Nanobody variants against a Caudoviricetes macro domain protein

The surface this nanobody covers is made mostly of loops, with a few helical residues alongside. It belongs to a macro domain-containing protein from an unclassified Caudoviricetes virus, and the sequence used may be just one domain of that protein. All structures and binding effects described here come from computational prediction, not from laboratory measurement.

Target sequence: MILKHERLSYKRGLVGNEIFMFTANSTIRANGNLVMGAGCAKSVRDFYQGIDKQFGDKIVNLQEFNTTFVKWKEQWIGAFQTKLHWQKESPLYLVRDGVEKLTRIANERPQWIFHLPCPAVNHGGQSVDDVLPLLEQLPNNVIVYSDK

Starting nanobody: QVQLQESGGGLVQAGGSLRLSCAASGGTSGLQQMAWFRQAPGKAREFAAGILIGYGSTDYEDSVKGRFTISRDNAKNTMYLQMNSLKPEDTAVYYCAAPAPNVIILGGVAKFFAYWGKGTQVTVSS

Residues are numbered sequentially along each chain, without an antibody numbering scheme. At the start, the binder's CDR3 runs along the target loop from S26 to G32, pairing backbone to backbone with part of it, and also reaches target V60, L84 and H85. Binder Q32 in CDR1 touches target L84, while binder Y55 in CDR2 lies against target H85 and K88. Every mutation is made in the binder, and each variant is compared with the incumbent, the best design up to that point.

1. I104->V is predicted to weaken binding. In CDR3, the isoleucine forms backbone hydrogen bonds with target S26 and I28 while its side chain packs against T27, L84 and H85. Valine keeps the backbone pairing and the T27 contact but, one carbon shorter, no longer reaches L84 or H85. The position probably needs enough length to bridge the two target loops.

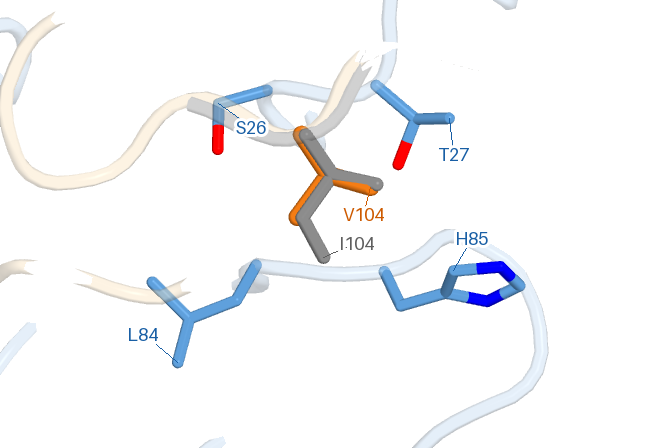
I104->V near target S26, T27, L84 and H85, with the old side chain in gray, the new one in orange and target residues in blue. Only one of the repeated predictions is pictured each time, with dashes for its possible hydrogen bonds; the text counts only contacts that most of the models share.

2. Y55->S is predicted to destabilize the complex. The CDR2 tyrosine rests on target H85 and K88, whereas serine makes no consistent contact. An aromatic ring offers a broad face to a histidine ring and to the carbon chain of a lysine, and serine is likely too small to stand in for it.

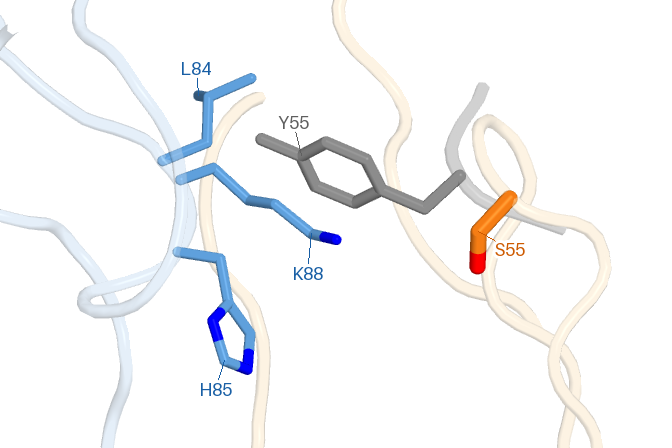
Y55->S with target L84, H85 and K88.

3. With L106->F, binding is predicted to weaken greatly. The CDR3 leucine packs against target T27, I28 and R29 and shares backbone hydrogen bonding with I28. The phenylalanine variant cannot be placed on the target with confidence, so its contacts cannot be read. A rigid ring may fit poorly so close to the paired backbones.

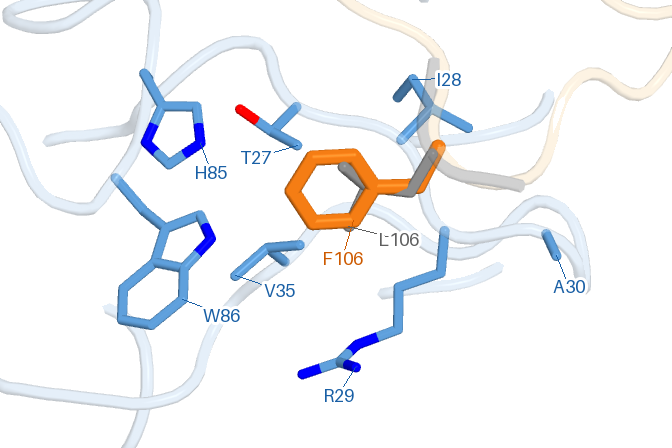
L106->F among target T27, I28, R29, A30, V35, H85 and W86.

4. G107->S is predicted to destabilize the complex severely. This CDR3 glycine only grazes target A30, and the serine variant has no reliable binding geometry. So light a contact does not explain so large an effect. Glycine may allow a backbone turn, or a close approach, that a side chain would hinder.

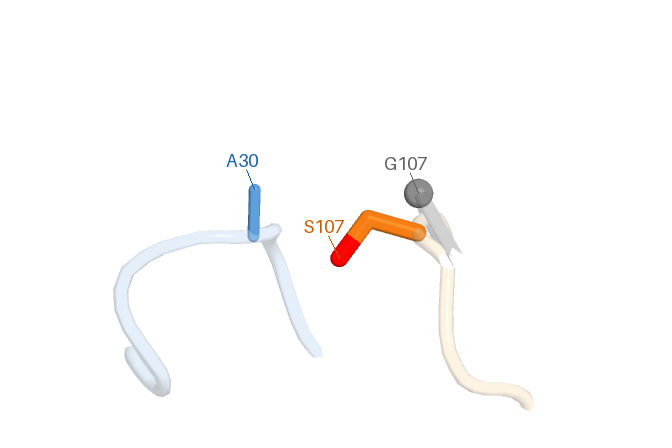
G107->S beside target A30.

5. S57->D is predicted to strengthen binding. The CDR2 serine has no lasting contact with the target, but aspartate forms a salt bridge with K88, the lysine that binder Y55 already lies against. Pairing with that positive charge is the likely source of the gain. This variant becomes the incumbent, and D57 is carried forward.

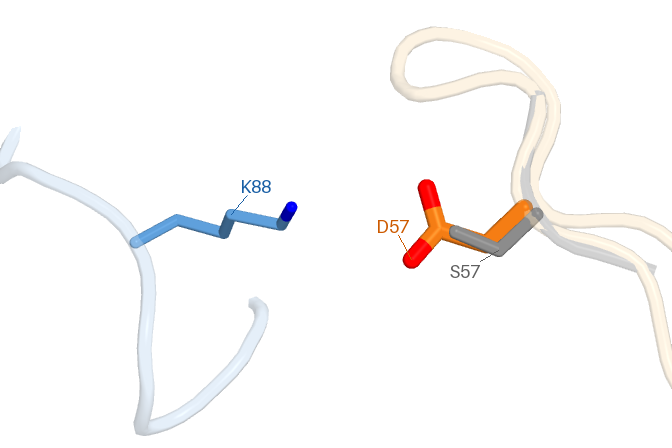
S57->D with target K88.

6. For D57->T, the prediction is weaker binding. The salt bridge to target K88 disappears, and threonine finds no steady partner. Serine and threonine both offer a neutral hydroxyl and both fall short of aspartate, which suggests that the negative charge is what matters. D57 stays.

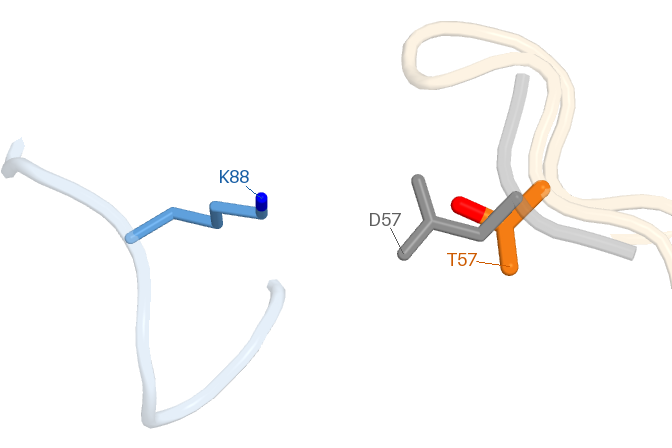
D57->T with target K88.

7. L106->F, now on the D57 incumbent, is predicted to destabilize the complex by a large margin. This time the contacts can be read. Phenylalanine keeps T27 but trades leucine's packing on target I28 and R29 for H85 and W86, and its backbone hydrogen bonds to A30 as well as I28. The new contacts evidently do not compensate, perhaps because the ring shifts how CDR3 sits on the target loop.

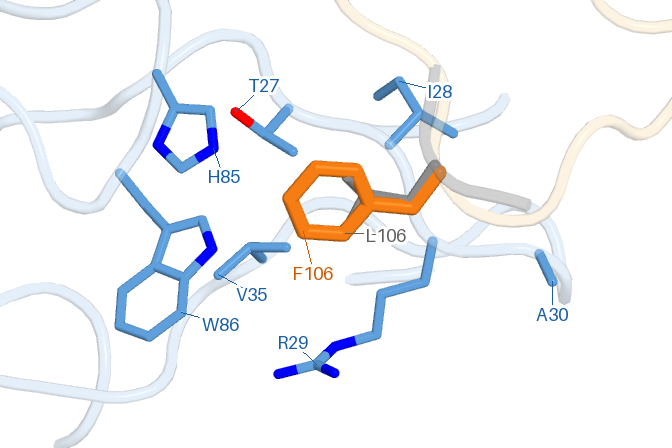
L106->F with target T27, I28, R29, A30, V35, H85 and W86.

8. I104->V on the D57 incumbent is predicted to weaken binding. As in variant 1, the backbone bonds to target S26 and I28 and the packing on T27 survive, while L84 and H85 are lost. The shorter side chain seems to carry a cost with or without the CDR2 salt bridge.

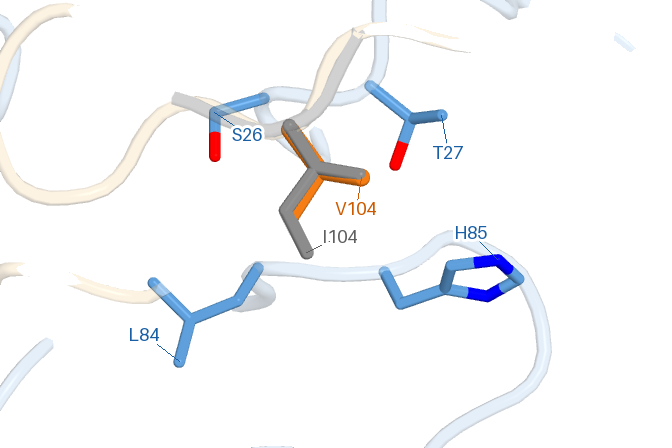
I104->V with target S26, T27, L84 and H85.

9. V109->Y is predicted to weaken binding sharply. Valine and tyrosine both pack on target A30 from this CDR3 position, but with tyrosine, binder F112 loses its contact with target V60. The bulky ring may push this part of CDR3 out of place, disturbing a nearby residue while adding no partner of its own.

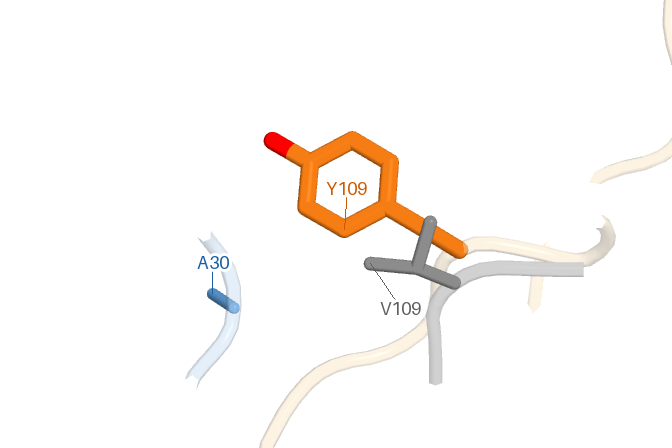
V109->Y beside target A30.

10. P101->S leaves predicted binding about the same. The CDR3 proline only brushes target Q63. Serine forms a backbone-to-backbone hydrogen bond with it, and binder V103 picks up a contact with target I59. These gains may be offset by the loss of proline's rigidity, though the contacts alone cannot settle that. The incumbent keeps P101.

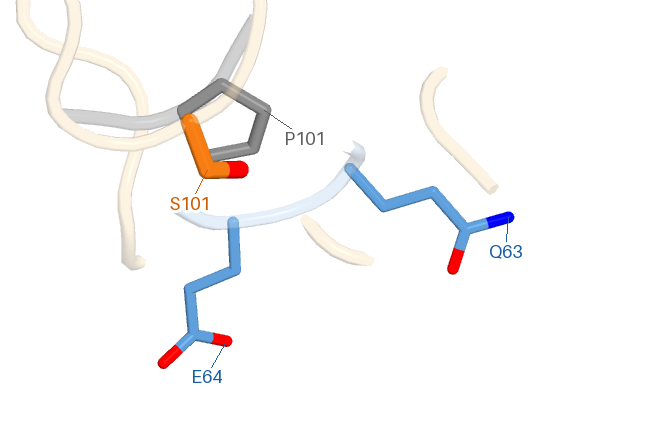
P101->S near target Q63 and E64.

11. F112->R is predicted to make the complex less stable. The CDR3 phenylalanine packs against target N31, G32 and V60. Arginine keeps G32 and hydrogen bonds to the backbone of N31 but loses V60, while binder V103 gains target I59. A charged, flexible side chain appears to be a poor substitute for a ring against the nonpolar valine, even with a new hydrogen bond.

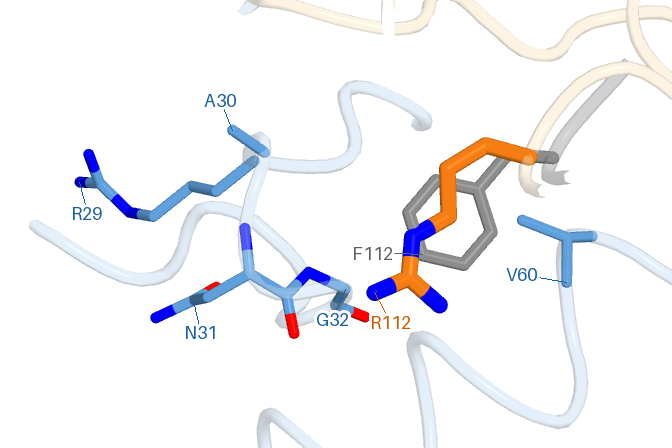
F112->R with target R29, A30, N31, G32 and V60.

12. With V109->L, the complex is predicted to be destabilized. Valine sits against target A30, whereas leucine hardly touches it despite being larger. Taken with the tyrosine result, this suggests that the position suits a compact side chain and that extra bulk finds no useful surface.

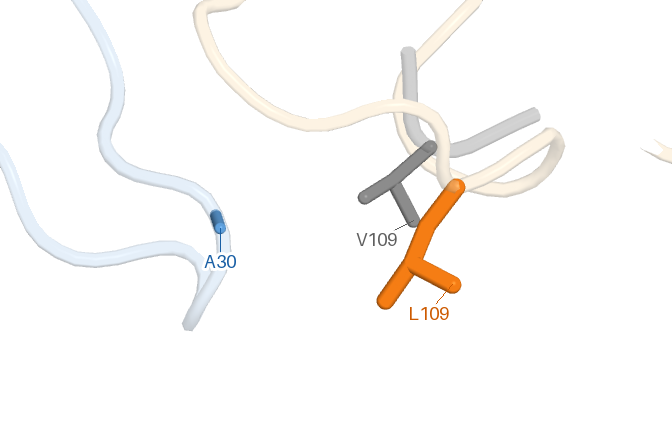
V109->L beside target A30.

13. Y115->T has no clear effect on predicted stability. In the incumbent, this CDR3 tyrosine hydrogen bonds to target Q63, and threonine makes no persistent contact. The bond apparently contributes little, perhaps because water can satisfy both groups equally well. Y115 is retained.

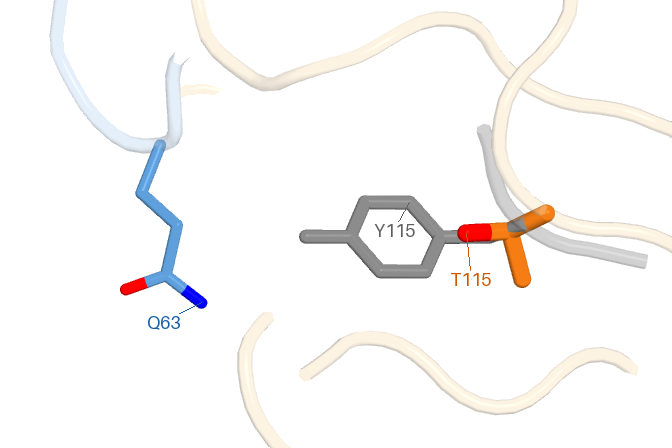
Y115->T near target Q63.

14. I104->L is predicted to weaken binding. Leucine preserves the backbone bonds to target S26 and I28 and the packing on L84 and H85, but lets go of T27. Binder V103 gains target I59 without rescuing the variant. Valine held one side of this site and leucine holds the other, so isoleucine probably does best because it both branches near the backbone and reaches far enough.

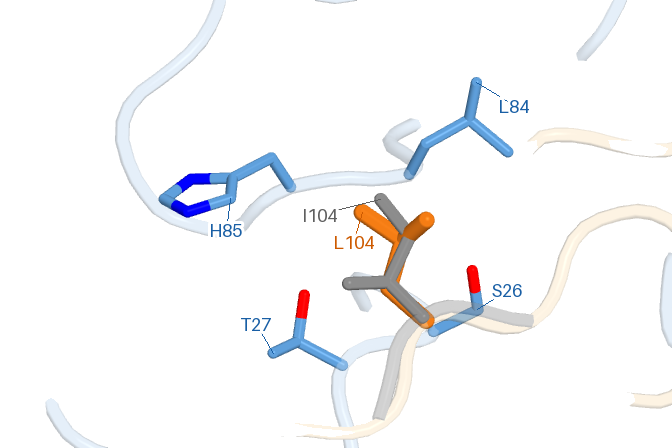
I104->L with target S26, T27, L84 and H85.

15. N102->W is predicted to stabilize the complex. The CDR3 asparagine has a backbone hydrogen bond to target S26 and packs on L84. Tryptophan keeps both and adds packing on target F65, plausibly because its large ring covers nonpolar surface that asparagine leaves open. Binder V103 also gains target I59, but that contact appears in unchanged and weaker variants too, making F65 the likelier explanation. This variant becomes the incumbent.

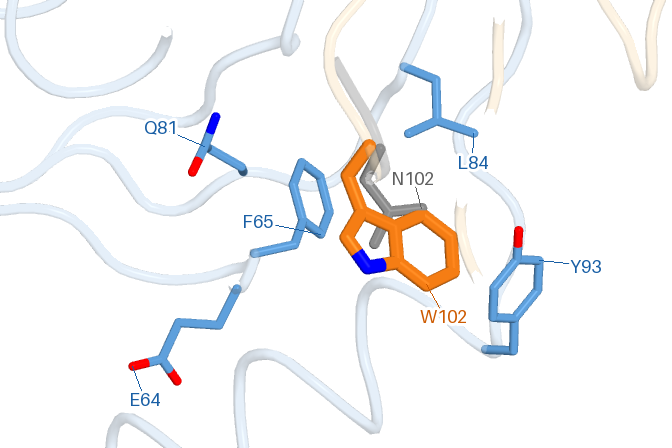
N102->W among target E64, F65, Q81, L84 and Y93.

The best design overall carries S57->D/N102->W. It is predicted to bind far more strongly than the starting nanobody, and its interface is modelled with confidence.

Final nanobody: QVQLQESGGGLVQAGGSLRLSCAASGGTSGLQQMAWFRQAPGKAREFAAGILIGYGDTDYEDSVKGRFTISRDNAKNTMYLQMNSLKPEDTAVYYCAAPAPWVIILGGVAKFFAYWGKGTQVTVSS

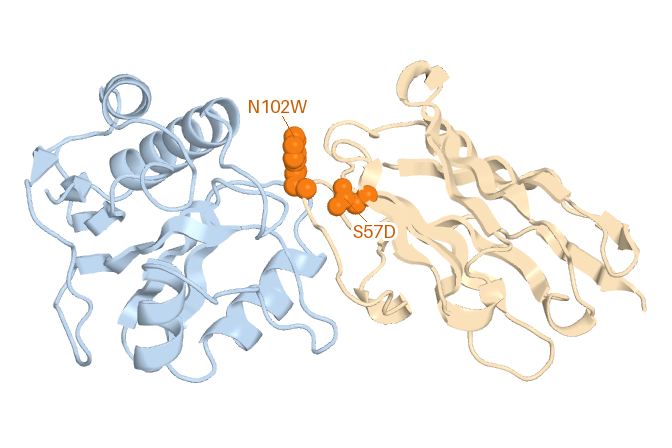
The final complex, with the target in pale blue, the binder in pale orange and the side chains that differ from the start as orange spheres.

Against this target, the predictions favor a CDR3 that pairs its backbone with target S26 and I28 and presents closely fitted nonpolar side chains. Binder position 104 prefers isoleucine, spanning target T27, L84 and H85, and position 106 prefers leucine against T27, I28 and R29. Glycine at 107 and a compact valine at 109 suit the approach to target A30. Aromatic rings are favored at binder 102, against target F65 and L84, at 112, against N31, G32 and V60, and at 55, against H85 and K88. An acidic side chain at binder 57 complements target K88.

The predictions most strongly disfavor a ring at binder 106 or 109 and serine at 107. They also argue against valine or leucine at 104, leucine at 109, a small residue at 55, arginine at 112 and loss of the charge at 57. Gaining or losing a hydrogen bond to target Q63 through binder 101 or 115 makes little predicted difference.